The target is a phage endonuclease; the sequence shown may be one domain of it.

Target sequence: MISLRLPWPPKELSPNFRGHWAPISRAKKSYRTAARLTAMKALRHAESFDRFGGVRITYEFCPPTSRAYDRDNLAARMKAATDGISDALGMNDRGFHFAPVAISSKEKGGLVRVTIESLKEGV

Starting binder: MPKYPPLTPAQRRKEAEILRDLTDEEREIYREARELYADADPDGFDLDDFLPVFTMYRAMRLNGEDA

Modelled complex:
Amino acid sequence: MISLRLPWPPKELSPNFRGHWAPISRAKKSYRTAARLTAMKALRHAESFDRFGGVRITYEFCPPTSRAYDRDNLAARMKAATDGISDALGMNDRGFHFAPVAISSKEKGGLVRVTIESLKEGV
Amino acid sequence: MPKYPPLTPAQRRKEAEILRDLTDEEREIYREARELYADADPDGFDLDDFLPVFTMYRAMRLNGEDA
């Protein structure tokens, strides 16, 4: 099992964000790379992480405010992070199995806790 | 040394100013992120592309309030 902590996903990554393509592209690149580096560090600290049978990924959102959050929107905001994790693991996202999104206690500035678990069977 | 492509003089000055304002823990986080970034993208380092990544990585490492 690998655990990561990521910053709250930038607003430009929301599927409902309407704005110029350049800020969206920069936010996607930055968040993807940050997720990649964080996952690379976690892999270096693991003695071994068998991912042959695929992985289960859980995103637990610790929001920056107490307002209501749409779970489907939050999940969609994590696509860049998922791509970064795929890069770090060296595996196609076809082997990713997503657990239901969780929303947890508020944290100043927001936070996303990521759990990546090895599966015994998968594709 | 191919792992850390050389910065321009302007980039070196910019990086030095950033590092000067960091704590010792943040400088260690910076160095770590720099090494990971170089391993992930060995073909080129652009300080302006790196800095937003470092900001996010630092926030993760410090966990906001629990640095």

Every structure and every verdict on binding below comes from computation, not from an experiment.

## Step 1: E32L

True or false: relative to the working design, which for now is the starting binder, E32L would favor binding to the target? False; it is predicted to disfavor binding, and by a wide margin. E32, on the binder's helix 2, lies against the target's K41 and forms a salt bridge with it. Leucine carries no charge, so that pairing is probably what goes missing. The model settles on no reliable placement for L32, and E32 stays.

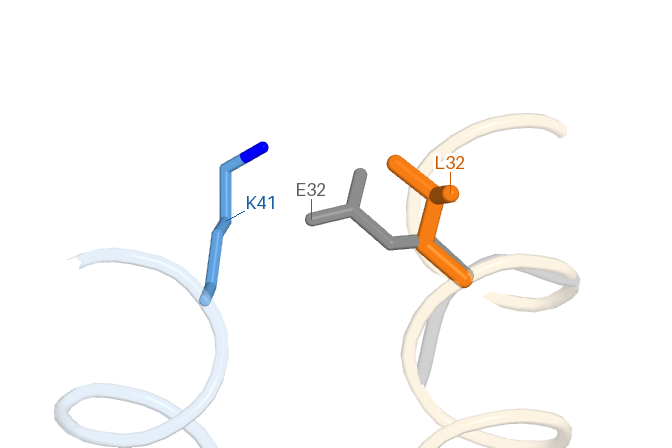
Binder substitution E32L beside target residue K41, laid onto the earlier pose, with the old side chain gray, the new one orange and the target blue. In every panel, a dashed line is a polar contact in that particular model; the text follows the consensus of the predictions, so the two can differ.

## Step 2: Y37A + M56Y

We are deciding which designs to keep, so may I ask whether Y37A + M56Y should bind the target worse than the working design? Yes, worse, by the model's estimate. On helix 2, Y37 touches the target's T33 and L37; on helix 3, M56 reaches P7, S30, Y31 and A34. Alanine is too small to replace much of a tyrosine, which may matter here, but the pair cannot be separated. Neither new residue is placed reliably, and neither is kept.

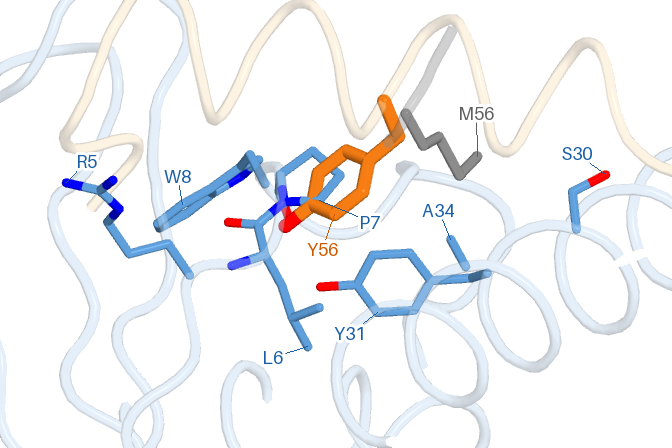
Binder substitution M56Y, laid onto the earlier pose, near target residues P7, S30, Y31 and A34.

## Step 3: T23D + M60R

Could I trouble you to assess whether T23D + M60R makes a better or a worse binder? A much worse one, according to the prediction. T23 sits in a loop with no steady contact to the target. M60, on helix 3, rests on the target's R5 and T38. An arginine there brings positive charge toward R5, a plausible source of trouble, though this step alone cannot assign the blame. The working design is unchanged.

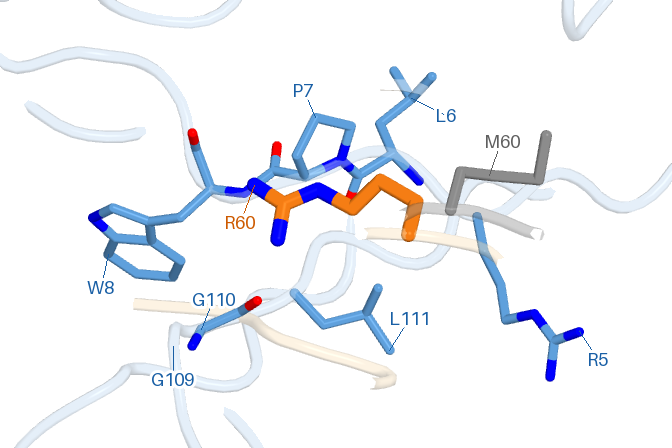
Binder substitution M60R, laid onto the earlier pose, near target residues R5, P7 and L111.

## Step 4: E32N

True or false: E32N would cost the binder some of its binding to the target? True; a large loss is predicted. Asparagine is polar, as glutamate is, but it has no charge to offer the target's K41. Polarity alone seems not to be enough at this position. The new contacts cannot be read with confidence, and E32 remains.

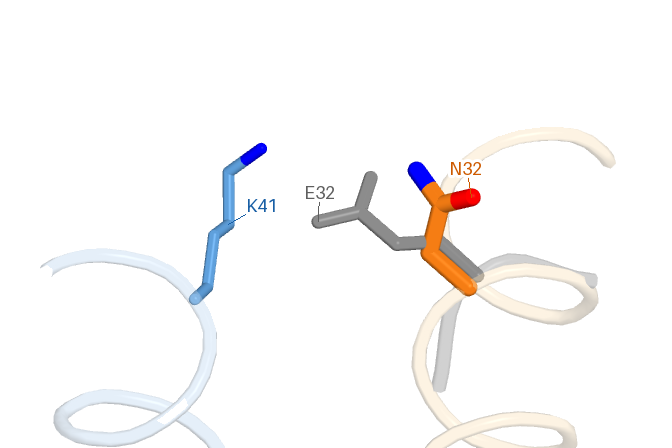
Binder substitution E32N, laid onto the earlier pose, beside target residue K41.

## Step 5: E32M

Does E32M compromise binding relative to the working design? Yes, severely, in the model's view. Methionine is about as long as glutamate, so length is roughly preserved while the negative charge disappears. That again points to the salt bridge with the target's K41, although M32 has no trustworthy placement to confirm it. The glutamate is kept.

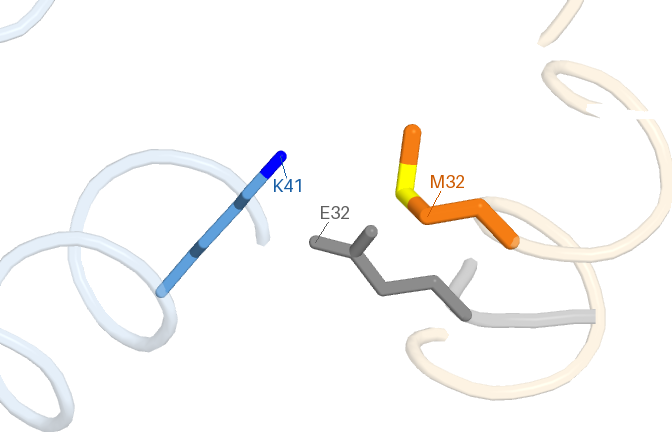
Binder substitution E32M beside target residue K41.

## Step 6: V53A

Relative to the working design, would V53A be expected to raise or lower binding to the target? Raise it, most likely. V53, on helix 3, touches the target's T33, A34 and L37; A53 keeps the first two and gives up L37. Elsewhere the binder's D49 gains contact with K29 and Y57 with T38, while Y37 loses L37 and A40 loses a backbone hydrogen bond to R36. Perhaps the smaller side chain lets the helix fit more comfortably. A53 joins the working design.

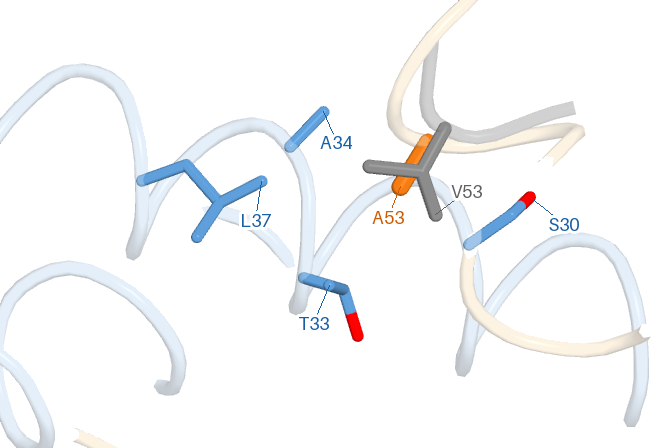
Binder substitution V53A near target residues S30, T33, A34 and L37.

## Step 7: L36V

True or false: relative to the working design, L36V would favor binding to the target? False; it is predicted to disfavor it strongly. L36, on helix 2, lies against the target's M40 and R44. Valine is also greasy but shorter, so it may not reach as far. Its contacts cannot be read reliably, and L36 is retained.

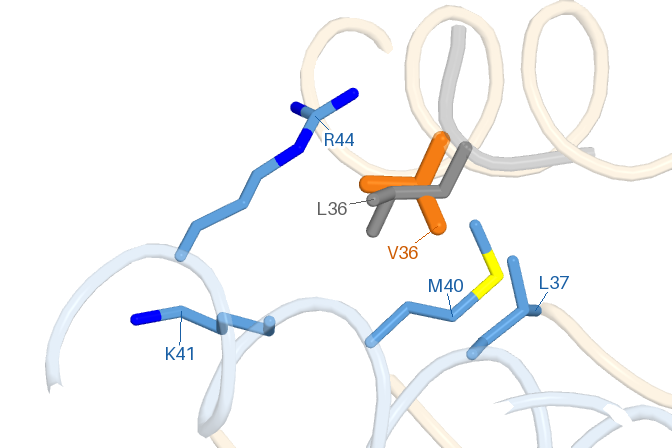
Binder substitution L36V near target residues L37, M40, K41 and R44.

## Step 8: P52E + R61D

Would you expect the P52E + R61D variant to bind the target worse than the working design? Yes, far worse, the prediction says. Both positions are on helix 3. P52 only grazes the target's S30, while R61 lies against K41 despite their matching positive charges. On charge alone, aspartate looks like the better partner for K41, so the contacts do not explain this result, nor do they show which substitution matters. Both are dropped.

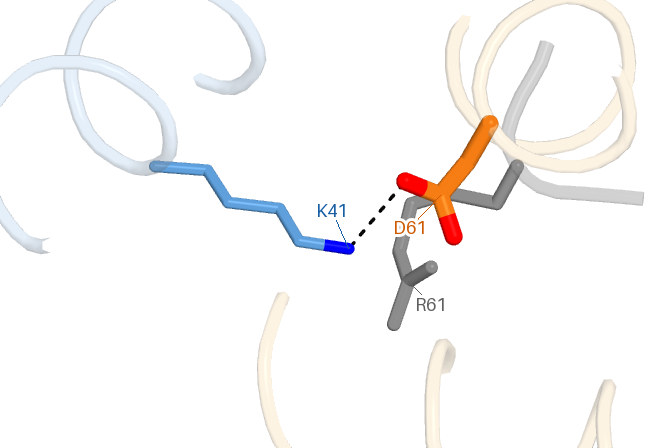
Binder substitution R61D beside target residue K41.

## Step 9: M1I

Does M1I turn this into a better or a worse binder? Neither; it is predicted to stay comparable. M1 is at the start of the chain, in a loop, and has no steady contact with the target. I1 has none either, so one greasy side chain replaces another away from the interface. The working design keeps M1.

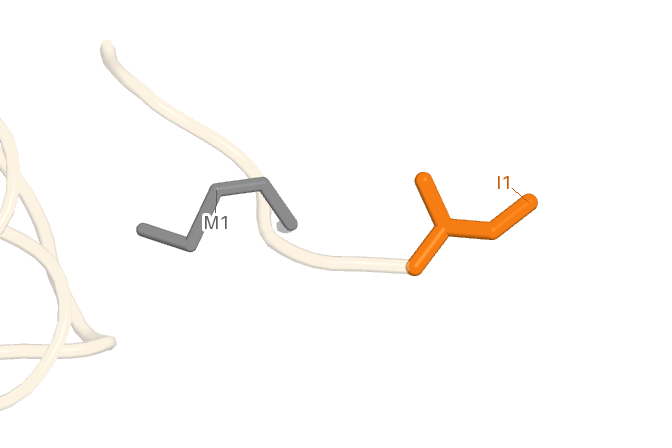
Binder substitution M1I, with the old binder laid onto the new pose and no target residue close enough to be drawn.

## Step 10: M56V

True or false: M56V would cost the binder some of its binding to the target? True; much of it is lost in the prediction. M56 touches the target's P7, S30, Y31 and A34, whereas V56 keeps only P7 and A34. The binder's A53 also loses A34. The shorter side chain probably cannot cover the same patch. M56 stays.

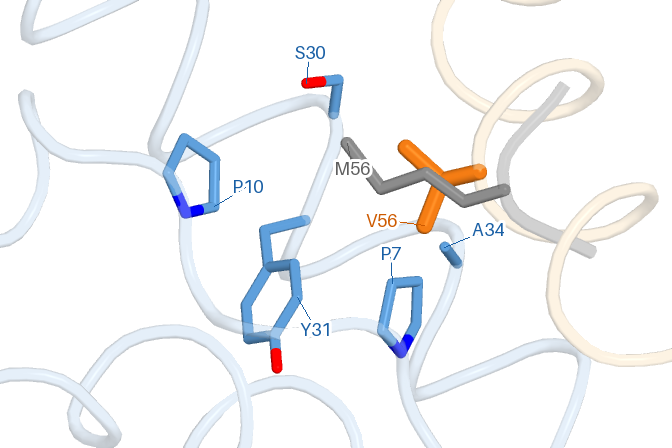
Binder substitution M56V near target residues P7, S30, Y31 and A34.

## Step 11: Y57H

Does Y57H compromise binding relative to the working design? Yes, badly, as modelled. Y57, on helix 3, rests on the target's L37 and T38. Histidine is still aromatic, but it is smaller and more polar, which may suit L37 less well. H57 has no dependable placement, and Y57 is kept.

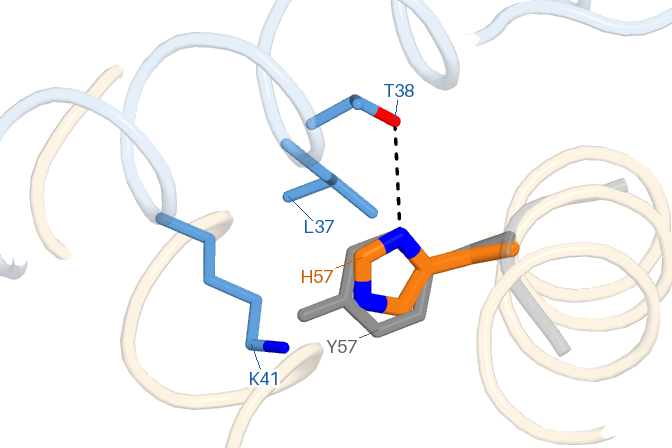
Binder substitution Y57H near target residues L37, T38 and K41.

## Step 12: E32R + M56V

Would E32R + M56V be expected to raise or lower binding to the target? Lower it, most likely, and by a lot. Arginine would set positive charge against the target's K41 where a salt bridge had been, and V56 has already fared badly alone. Either could contribute; their shares cannot be measured here. Neither is carried forward.

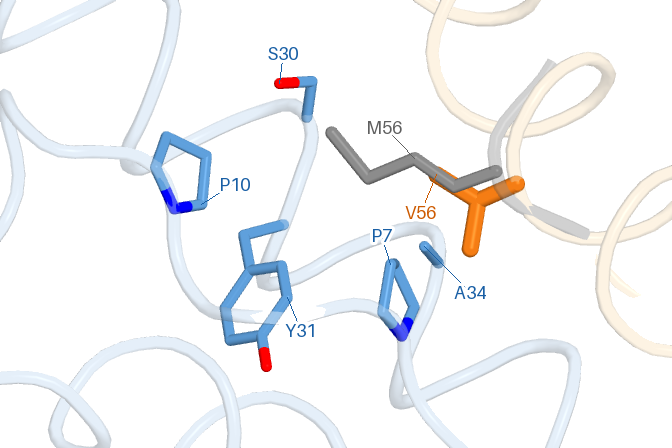
Binder substitution M56V, laid onto the earlier pose, near target residues P7, S30, Y31 and A34.

## Step 13: D39R + M56L

True or false: relative to the working design, D39R + M56L would favor binding to the target? False; binding is predicted to be about the same. On helix 2, D39 forms a salt bridge with the target's R44, and R39 puts like charge there instead. L56, meanwhile, keeps all four of M56's contacts: P7, S30, Y31 and A34. A40 regains its backbone hydrogen bond to R36, and A53 loses A34. One change may offset the other, but that is a guess. Neither is adopted.

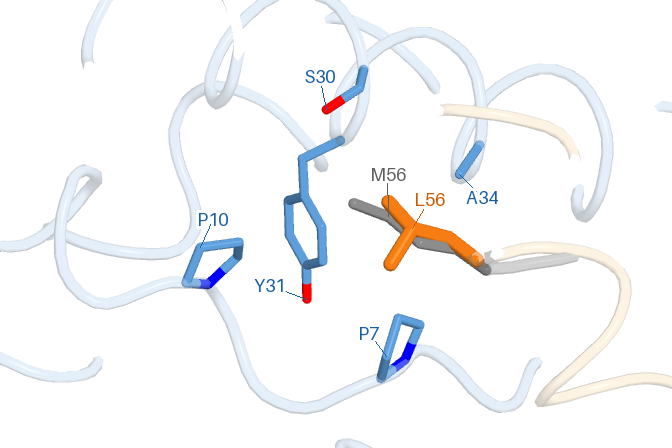
Binder substitution M56L near target residues P7, S30, Y31 and A34.

## Step 14: Y57T

Should the Y57T variant bind the target worse than the working design? Yes, much worse, by prediction. Threonine is small and has no aromatic ring, so it offers far less surface to the target's L37 and T38. With histidine also doing poorly, a large aromatic side chain seems to matter here. Y57 stays.

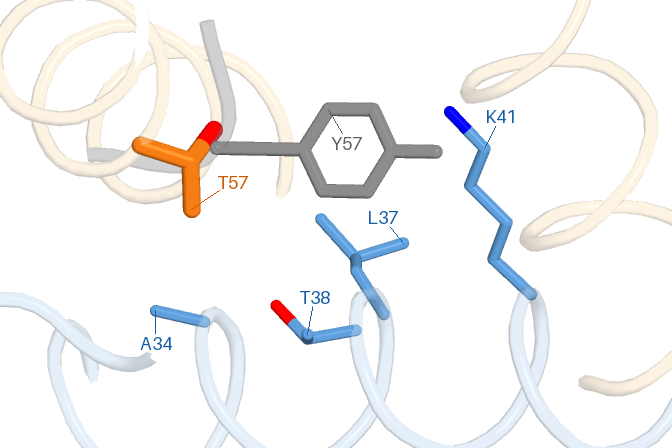
Binder substitution Y57T near target residues L37, T38 and K41.

## Step 15: M60R

Is the binder better or worse for M60R, now made on its own? Worse, and by a large margin, the model predicts. In the working design M60 touches the target's R5, L6, P7 and L111, and its backbone hydrogen-bonds to R5. Arginine swaps a greasy side chain for a positive one near the positive R5, a likely source of repulsion. M60 is retained.

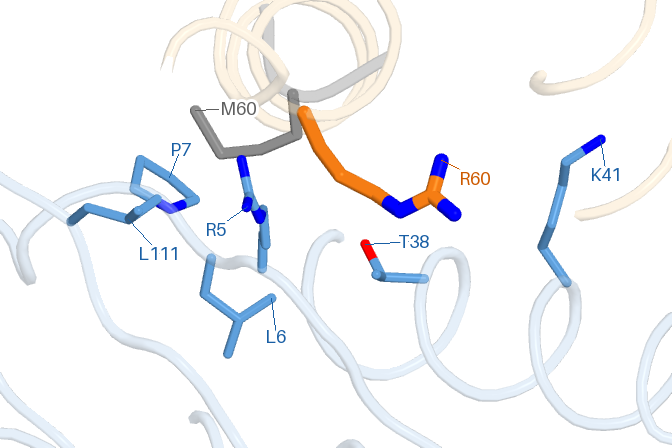
Binder substitution M60R near target residues R5, L6, P7 and L111.

## Step 16: M60G

True or false: M60G would cost the binder some of its binding to the target? False; it is predicted to gain binding. That is striking, because G60 has no side chain and only grazes R5 and P7. Elsewhere, L36 gains K41, Y37 gains L37 and A40 regains its backbone hydrogen bond to R36, while A53 loses A34. Those gains may outweigh what M60 gave up. G60 enters the working design.

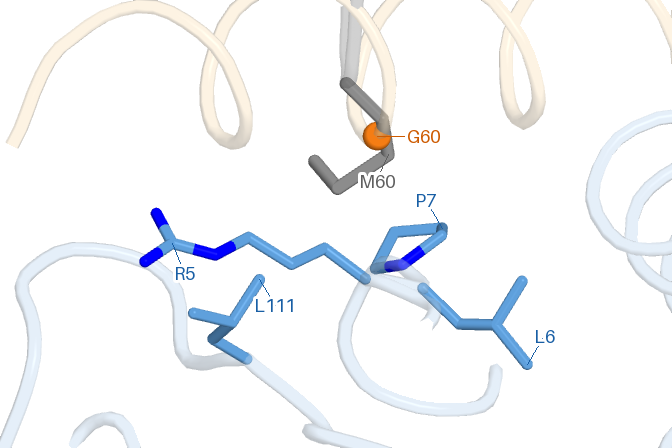
Binder substitution M60G near target residues R5, L6, P7 and L111.

## Step 17: E32W + P52Y

Does E32W + P52Y compromise binding relative to the working design? Yes, heavily, in the prediction. Tryptophan is large and uncharged, so it cannot restore the salt bridge to the target's K41. Y52 replaces a proline that merely grazes S30, and its effect cannot be isolated. Both are discarded.

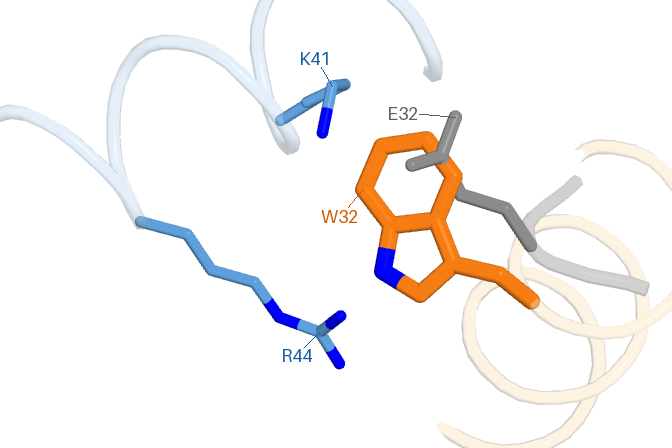
Binder substitution E32W, laid onto the earlier pose, near target residues K41 and R44.

## Step 18: P52N + M56Y

Would P52N + M56Y be expected to raise or lower binding to the target? Raise it, most likely. N52 makes only slight contact with the target's R26 and S30. Y56 holds on to P7, P10, S30 and Y31, giving up A34. A broad aromatic side chain plausibly suits the prolines and Y31, but the two substitutions arrive together and share the credit. Both are carried forward.

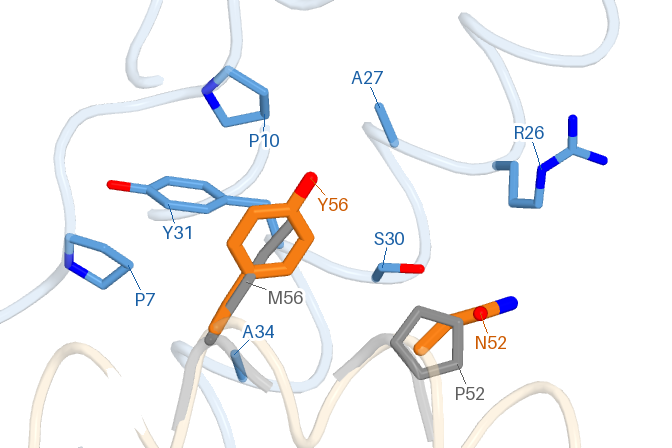
Binder substitutions P52N and M56Y near target residues P7, P10, R26, S30 and Y31.

## Step 19: E65R

True or false: relative to the working design, E65R would favor binding to the target? False; binding is predicted to be essentially unaffected. E65 is in a loop near the end of the chain and only grazes the target's R5, as does R65. A53 loses its contact with S30. With so little contact at position 65, a small effect is unsurprising. E65 stays.

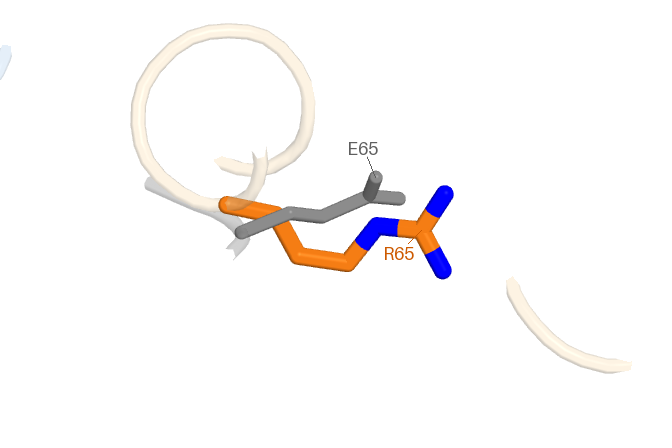
Binder substitution E65R, with no target residue close enough to be drawn.

## The final design

Which design comes out best? The one carrying V53A, M60G, P52N and M56Y, predicted to bind far better than the starting binder, with a confidently modelled interface.

Final binder: MPKYPPLTPAQRRKEAEILRDLTDEEREIYREARELYADADPDGFDLDDFLNAFTYYRAGRLNGEDA

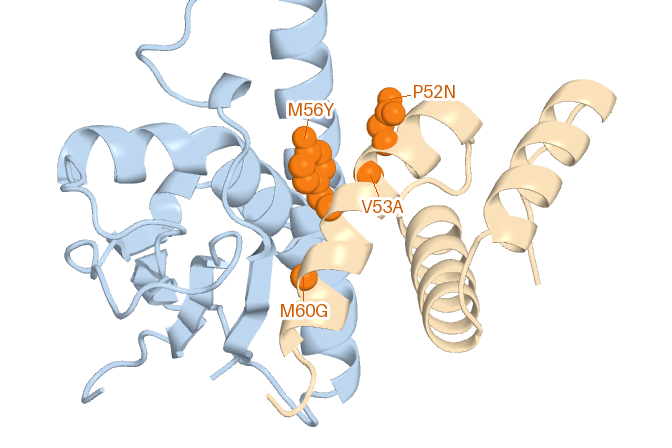
The whole final complex, with the target pale blue, the binder pale orange and the side chains that differ from the start shown as orange spheres.

## What this target wants from a binder

What do the predictions favor? First, a negative charge at position 32 to meet the target's K41: leucine, asparagine and methionine each fail alone, and arginine and tryptophan fail in company. Next, leucine at 36, where valine is too little, and tyrosine at 57, where neither histidine nor threonine serves.

Position 56 calls for a side chain with reach over P7, S30 and Y31. Methionine, leucine and tyrosine all keep those contacts, though the latter two were read only alongside other changes; valine falls short. Position 53 favors small alanine over valine. At 60, glycine is preferred to methionine, and arginine near R5 is to be avoided.

Some positions remain open. Y37, D39 and R61 touch the target, but were changed only in pairs; A40 and D49 also make contact and were never changed. Positions 1 and 65 appear tolerant of the single swaps tried. The broad lesson is to match charge at K41, keep well-sized greasy or aromatic side chains along helices 2 and 3, and not assume that more contact at one position means better predicted binding.